# Design review: a nanobody against Opisthorchis viverrini glycolipid transfer protein

The nanobody covered a mostly helical, largely hydrophobic surface of the glycolipid transfer protein from Opisthorchis viverrini, along with polar residues in neighbouring loops. All structures and binding effects described here were computed rather than measured.

Target sequence: MEDALKVSNAVRDLNATHLRDMLQQEQTLHLSKKDSSGSVGLLWLKRTYEFLIRTLWHLSQSTSADSMYDIIIKAYDETLTKHHNRLMRHTFKLILHSLPKRSAFIKKLAYDHDGCERQVLSGAANCVKMLQPIVAKLNELLLEFQLEDIS

Starting nanobody: QVQLQESGGGLVQAGGSLRLSCAASERLFSFLAMGWFRQAPGREREFLAQIIIRLGITYYAESVKDRTTISRDNAKNTVYLEMNNLNADDTGIYFCAAIRSLLYPPNGEYAYWGQGTQVTVSS

Folding the sequences together gives this model.
Amino acid sequence: MEDALKVSNAVRDLNATHLRDMLQQEQTLHLSKKDSSGSVGLLWLKRTYEFLIRTLWHLSQSTSADSMYDIIIKAYDETLTKHHNRLMRHTFKLILHSLPKRSAFIKKLAYDHDGCERQVLSGAANCVKMLQPIVAKLNELLLEFQLEDIS
Amino acid sequence: QVQLQESGGGLVQAGGSLRLSCAASERLFSFLAMGWFRQAPGREREFLAQIIIRLGITYYAESVKDRTTISRDNAKNTVYLEMNNLNADDTGIYFCAAIRSLLYPPNGEYAYWGQGTQVTVSS
């Protein structure tokens, strides 16, 4: 939650003209597909935010019957799975087995305060509402420069 | 610049064992995971073993899991591969690799690779 908010604030502080200029410059210089490029960096940042948004949404709609594994794997399957090879997908699932129980996870998001589930879930839904338009614009920009797959 | 350096390769008798080392130029905790791969002549690169550095969780390719161990020494910034009961099919170049994050991997793959060390299994 906290890291997603920090990155959301950073994206909102960016000038869209500067991002477009960077993408155009790298495309003109034939650099946009290099792993070290700003273009590739921006692409994976956007993909990461798509995953975080879906995670927050599924968390906000979850109940005590849902595990953190179930919540996160659903978000993963909707966003990042298509961009990972088989080994990376398996590695992701191995890491998810180390997740705490849902209740412990929610308590951590509430800074170890008890009884805050409703506020945490509502906050997650509000973060989704704020982040979705920003990520959608970033995705449109990346599609314009042919950096993201149409699927 | 991340540098990974494999060592411990060479000629090994069939039925013998190998122990490879991979020294990293930075702390192992800077990586999410490190792994070992190999490539036989004319074949595609094959995954062997992986360790998730912070969690200590290991994962092995099914074909070698019975005779393979990956381990780490954080103080030495080194990851090891041990493999027993070698045969001719184990001949190839063995590569160490690392990845920093699954949320930001270039091309959805391991991002950092060593130069490789040759292992040759003789009869």

Numbering runs sequentially along each chain, without an antibody scheme. At the start, the binder's CDR2 lay against the target helix spanning Leu87 to Ser98, while CDR3 reached from that helix to target Asp35, Trp44, Thr48 and His84.

## 1. Ala33Leu

The Ala33Leu variant was predicted to associate less readily than the starting design, which remained the current lead. In CDR1, alanine had made no steady contact, whereas leucine reached target Met88 and Thr91. However, binder Leu32, Leu55 and Tyr110 lost contact with target Ile95, Ser98 and Leu87, respectively, suggesting that the added bulk disturbed other packing.

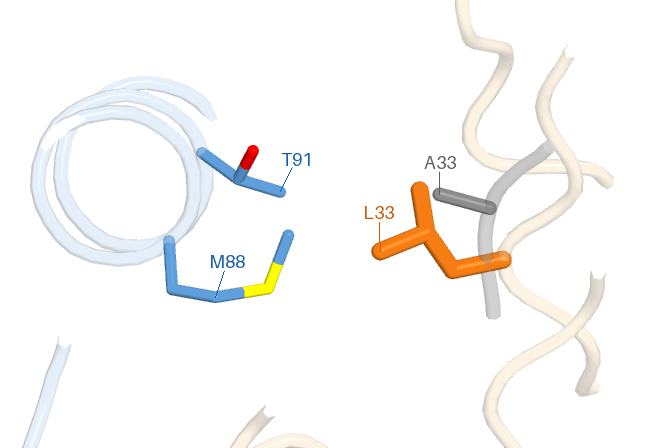
Ala33Leu beside target Met88 and Thr91, with the old side chain gray, the new one orange and target residues blue. The close-ups each come from a single predicted structure, whose polar contacts are dashed; the text counts only contacts that most of the models share.

## 2. Leu102Trp

Predicted affinity for Leu102Trp was severely compromised. This CDR3 leucine had nestled against target Met88, Thr91 and Phe92, with a backbone hydrogen bond to target His84. The variant could not be placed reliably, perhaps because the indole ring was too large for that space.

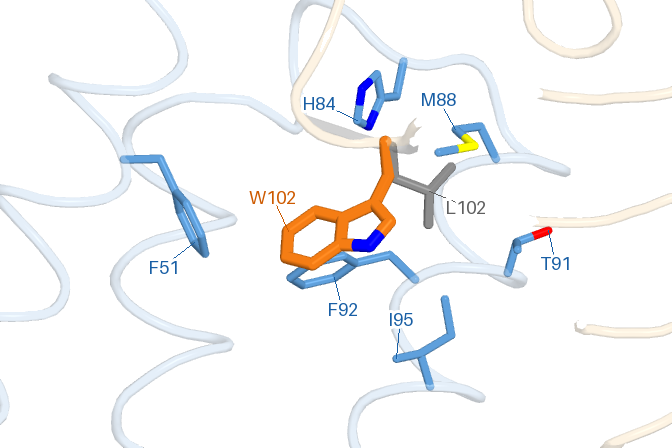
Leu102Trp with target His84, Met88, Thr91 and Phe92.

## 3. Leu103Phe + Tyr104Phe + Pro105Val

For Leu103Phe + Tyr104Phe + Pro105Val, modelled affinity was far lower than the current lead's. Binder Leu103 had touched target Thr48 and made a backbone hydrogen bond to it, while binder Pro105 and, faintly, Tyr104 had met target Trp44. No dependable arrangement emerged for the variant, so contacts could not explain the loss.

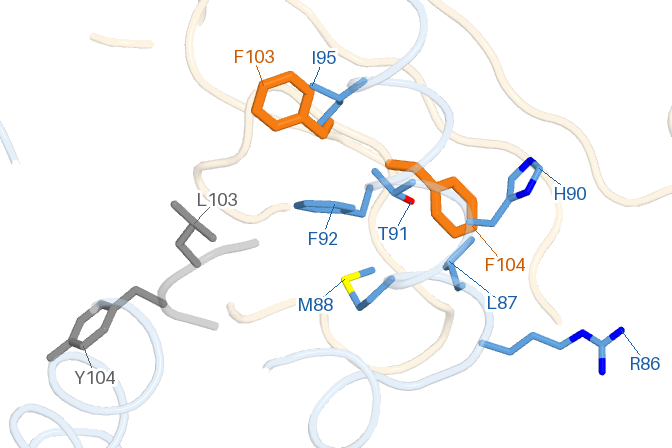
Leu103Phe + Tyr104Phe overlaid on the earlier pose, with target Leu87, Met88, Thr91 and Phe92.

## 4. Tyr104Met

Computed affinity following Tyr104Met turned out essentially unchanged, and the swap was not kept. Both side chains only grazed target Trp44, so there was probably little to lose.

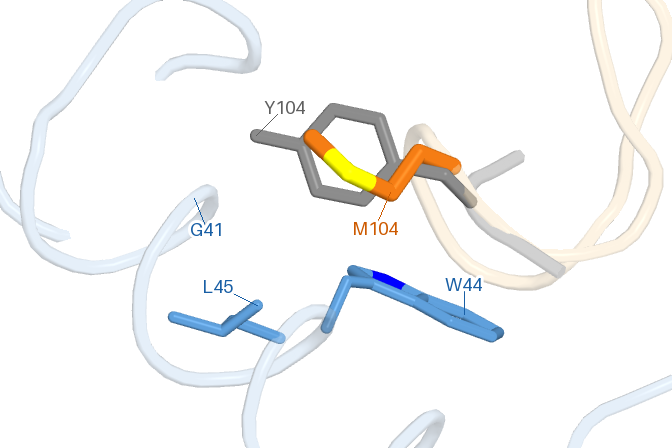
Tyr104Met with target Gly41, Trp44 and Leu45.

## 5. Ala33Leu + Leu103Phe + Pro105Val

With Ala33Leu + Leu103Phe + Pro105Val, the modelled complex seemed more tightly bound, and this became the current lead. Binder Phe103 gave up the backbone hydrogen bond but extended its packing from target Thr48 to Phe51 and Leu80. Binder Val105 bridged target Trp44 and Met88, and binder Leu33 met target Thr91. Among other changes, binder Tyr104 gained target Val40 and a hydrogen bond to the target's Asp35 backbone.

Broader hydrophobic packing plausibly helped. Yet each swap had appeared in a losing variant, so the benefit seemed to depend on the combination.

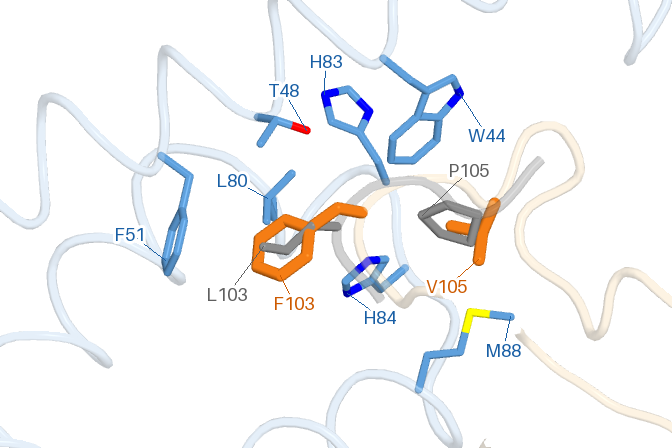
Leu103Phe + Pro105Val with target Trp44, Thr48, Phe51, Leu80 and Met88.

## 6. Asn107Arg

Here Asn107Arg raised predicted binding and joined the current lead. The CDR3 asparagine had hydrogen bonded to target Asp35, and arginine formed a salt bridge instead. Pairing a positive charge with that loop's carboxylate was the likely source of the gain.

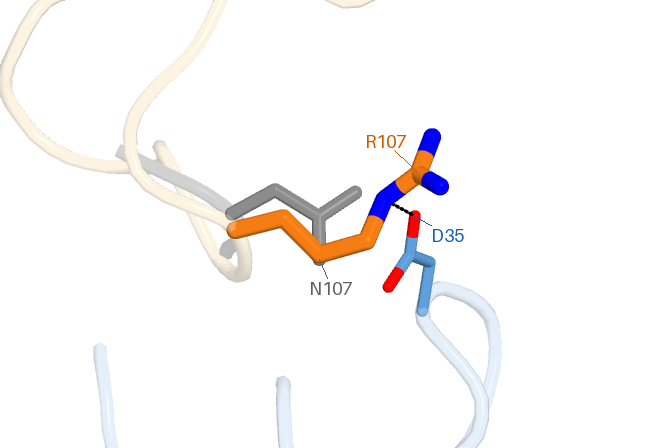
Asn107Arg with target Asp35.

## 7. Tyr104His

The Tyr104His variant was expected to associate about as readily as the current lead, which stayed in place. Histidine preserved the hydrogen bond to the target's Asp35 backbone and the packing against target Val40 and Trp44. One polar ring apparently stood in for another.

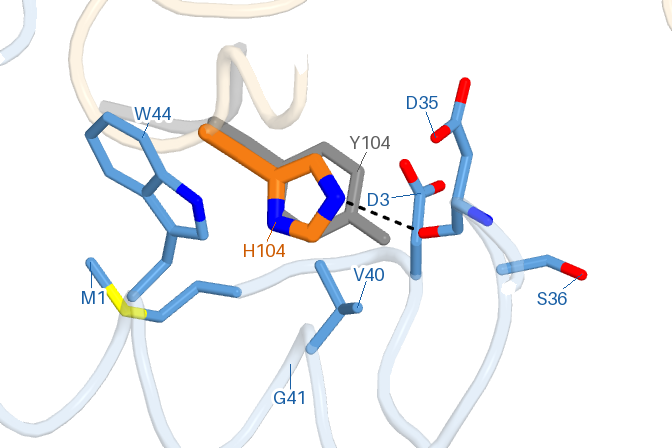
Tyr104His with target Asp35, Val40 and Trp44.

## 8. Leu33Gly + Arg100Lys + Tyr104Arg

Predicted affinity for Leu33Gly + Arg100Lys + Tyr104Arg was badly compromised. Glycine gave up target Thr91, and binder Arg104 kept target Asp35 and Trp44 but lost Val40. Binder position 100 had no steady contact either way. Binder Arg107 also lost its salt bridge, which may have compounded the thinner packing.

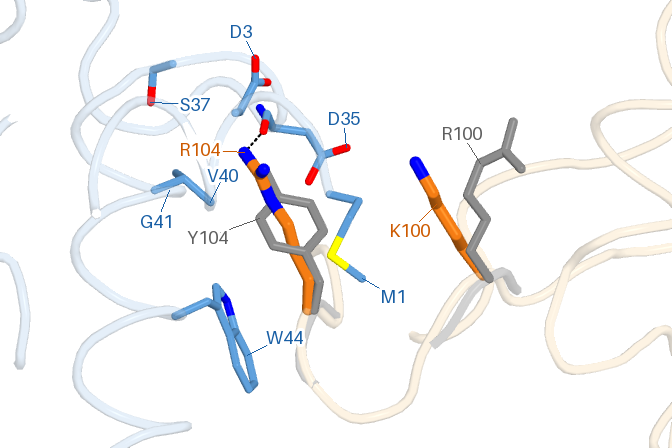
Arg100Lys + Tyr104Arg with target Asp35, Val40 and Trp44.

## 9. Ile57Gly + Tyr104Phe + Val105Ala

For Ile57Gly + Tyr104Phe + Val105Ala, computed affinity fell far below the current lead's. Glycine removed a faint CDR2 contact with target Leu94, and phenylalanine held none of the tyrosine's contacts. Alanine merely brushed target Trp44, where valine had engaged it and Met88. The shorter side chain may have left CDR3 poorly supported, though no swap was isolated.

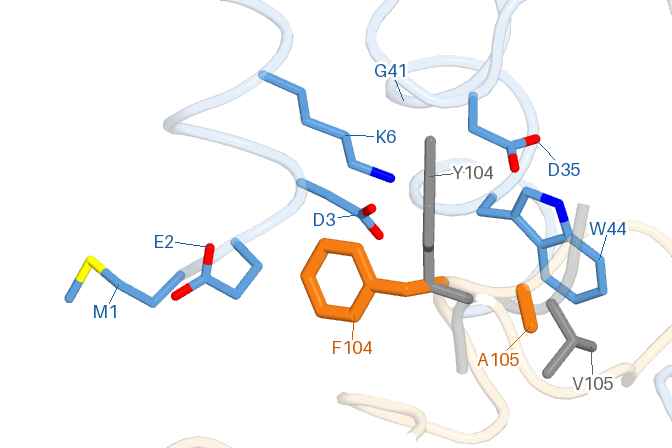
Tyr104Phe + Val105Ala with target Asp35, Gly41 and Trp44.

## 10. Leu28Ile

Modelled affinity following Leu28Ile turned out about the same, leaving the current lead as it was. Neither isomer made steady contact with the target from this CDR1 position.

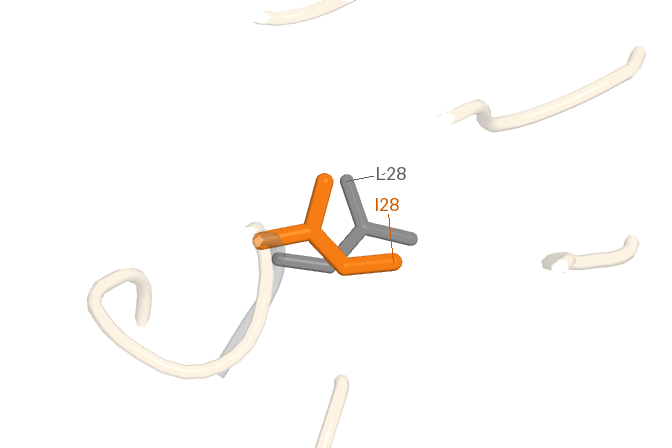
Leu28Ile, with no target residue near enough to draw.

## 11. Ile52Leu + Leu102Ile + Tyr104Thr

With Ile52Leu + Leu102Ile + Tyr104Thr, the predicted complex seemed much more loosely bound. The nanobody shifted, and its residue 52 traded target Thr91 for Leu94 and Ile95. Binder positions 102 and 104 lost all steady contact, and binder Phe103 left target Phe51 and Leu80. Isoleucine and threonine both branch next to the backbone, which may have distorted CDR3.

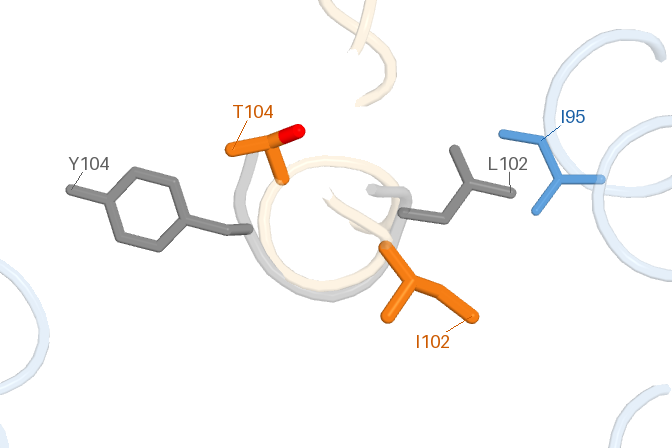
Leu102Ile + Tyr104Thr with target Ile95, the old binder overlaid on the new pose.

## 12. Arg107Tyr

Here Arg107Tyr sharply lowered predicted binding. The salt bridge to target Asp35 vanished, and the neutral tyrosine found no steady partner. The nanobody moved, and its Pro106 lost target Asp35 and Val40, suggesting that the charge pair had helped anchor this stretch of CDR3.

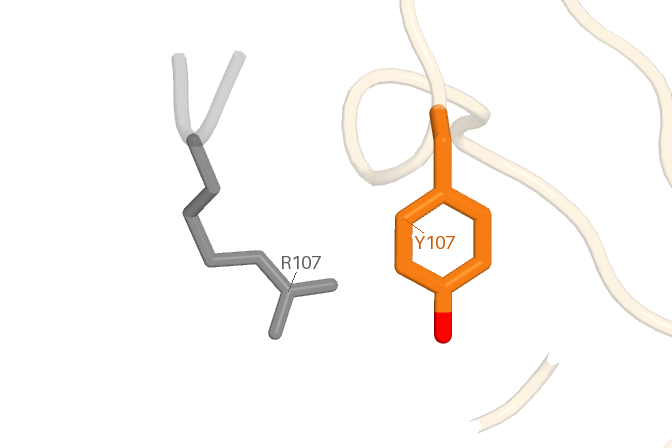
Arg107Tyr, the old binder overlaid on the new pose, with no target residue near enough to draw.

## 13. Ile57Met + Tyr104Lys + Val105Trp

The Ile57Met + Tyr104Lys + Val105Trp variant was predicted to associate far less readily than the current lead. Methionine settled against target Leu94, but lysine lost target Asp35 and Val40 and only skimmed Trp44. Binder Trp105 retained target Met88 alone. The weakened hold around target Trp44 probably outweighed any gain in CDR2.

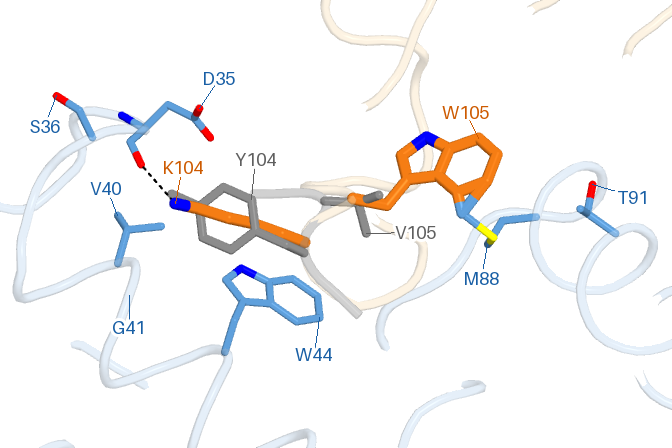
Tyr104Lys + Val105Trp with target Asp35, Val40, Trp44 and Met88.

## 14. Leu55Ser + Phe103Tyr + Tyr104Leu

Computed affinity for Leu55Ser + Phe103Tyr + Tyr104Leu was heavily compromised. Serine lost target Ile95 and Ser98, tyrosine kept only target Thr48, and binder Leu104 made no steady contact. The pose changed, and binder Leu102 lost its hydrogen bond to target His84. The new hydroxyl groups may have suited these largely nonpolar sites poorly.

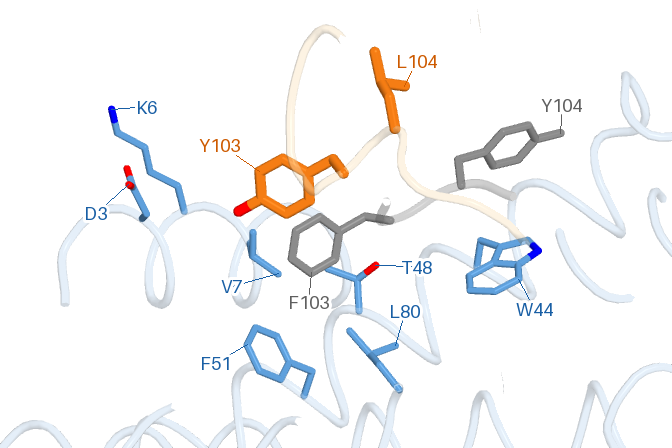
Phe103Tyr + Tyr104Leu with target Trp44, Thr48, Phe51 and Leu80.

## 15. Leu28Ile + Ile99Leu + Tyr104Phe

For Leu28Ile + Ile99Leu + Tyr104Phe, predicted affinity was higher than the current lead's, and all three swaps were carried forward. Binder Phe104 stayed against target Val40 and Trp44 without the hydrogen bond to Asp35. Binder residue 99 still only grazed target Met88, and binder residue 28 remained out of contact. Binder Leu102 gained packing against target His84, hinting at a subtle settling of CDR3, but the contacts did not clearly explain the gain.

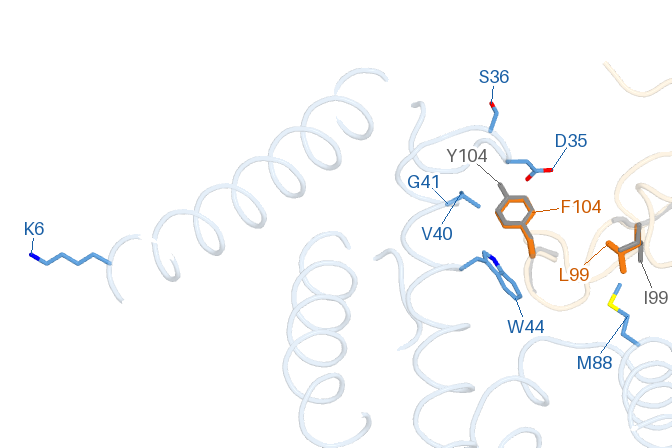
Ile99Leu + Tyr104Phe with target Asp35, Val40, Trp44 and Met88.

## 16. Tyr59Ala + Val105Tyr + Arg107Tyr

Modelled affinity following Tyr59Ala + Val105Tyr + Arg107Tyr turned out far lower. Alanine removed CDR2 packing against target Leu87 and His90. Both new tyrosines scarcely reached target Trp44, replacing the valine's packing and the arginine's salt bridge. Fresh contacts elsewhere, including binder Phe103 with target Phe92, evidently did not compensate.

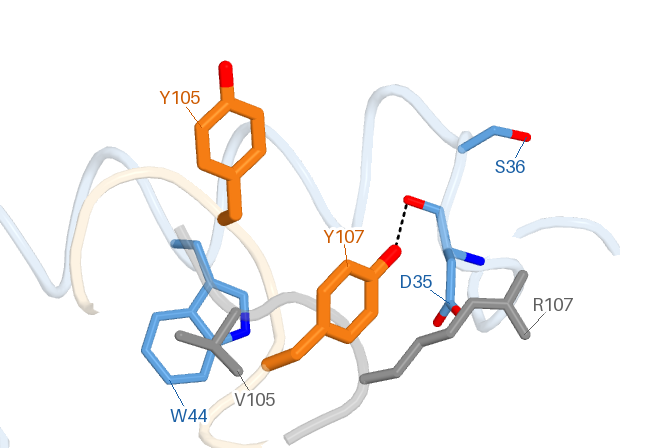
Val105Tyr + Arg107Tyr with target Asp35, Ser36 and Trp44, the old binder overlaid on the new pose.

## 17. Leu99Phe + Gly108Asn + Tyr110Leu

With Leu99Phe + Gly108Asn + Tyr110Leu, the complex was predicted to be far more loosely bound. Binder Gly108 had made a backbone hydrogen bond to target Asn85, while binder Leu99 and Tyr110 had lightly touched target Met88. The variant's placement was too uncertain to read contacts from, although these residues may have supported the shape of CDR3.

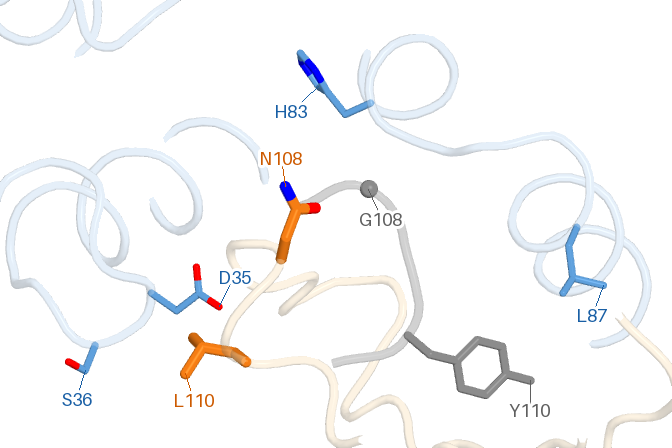
Gly108Asn + Tyr110Leu overlaid on the earlier pose, with target Asp35, Ser36, His83 and Leu87.

## The resulting design and the target's preferences

The best design came from trial 15 and was predicted to bind far better than the start. It carried Leu28Ile + Ala33Leu + Ile99Leu + Leu103Phe + Tyr104Phe + Pro105Val + Asn107Arg.

Final nanobody: QVQLQESGGGLVQAGGSLRLSCAASERIFSFLLMGWFRQAPGREREFLAQIIIRLGITYYAESVKDRTTISRDNAKNTVYLEMNNLNADDTGIYFCAALRSLFFVPRGEYAYWGQGTQVTVSS

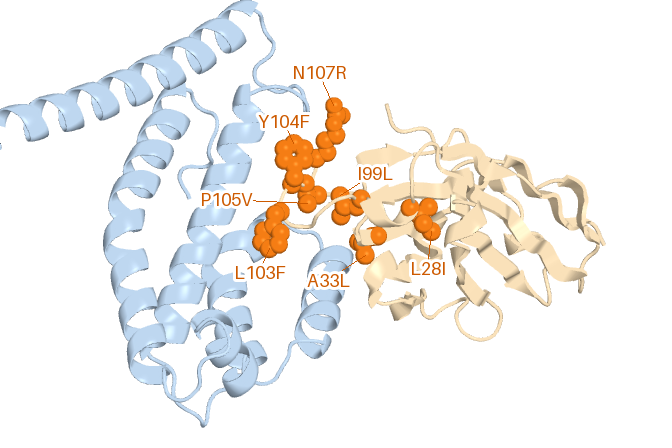
The whole final complex, with the target pale blue, the binder pale orange and side chains that differ from the start as orange spheres.

The predictions favored a hydrophobic CDR3 with a charged anchor. The clearest evidence, from single swaps, supported binder Leu102 against target Met88, Thr91 and Phe92, and binder Arg107 paired with target Asp35. Combined swaps supported binder Phe103 against target Phe51 and Leu80, and a compact valine at binder position 105 between target Trp44 and Met88. Binder position 104 accepted several rings beside target Val40 and Trp44, though phenylalanine there, like binder Leu33, appeared in both gains and losses.

The favored designs also kept binder Phe47, Ile52, Leu55 and Tyr59 along the target's Leu87 to Ser98 helix, with binder Gln50 hydrogen bonded to target Thr91. In the binder, the predictions argued against tryptophan at 102 and tyrosine at 107. Less certainly, because those swaps came in groups, they argued against adding hydroxyls at 55 or 103, shrinking or enlarging Val105, trimming Tyr59 and replacing Gly108.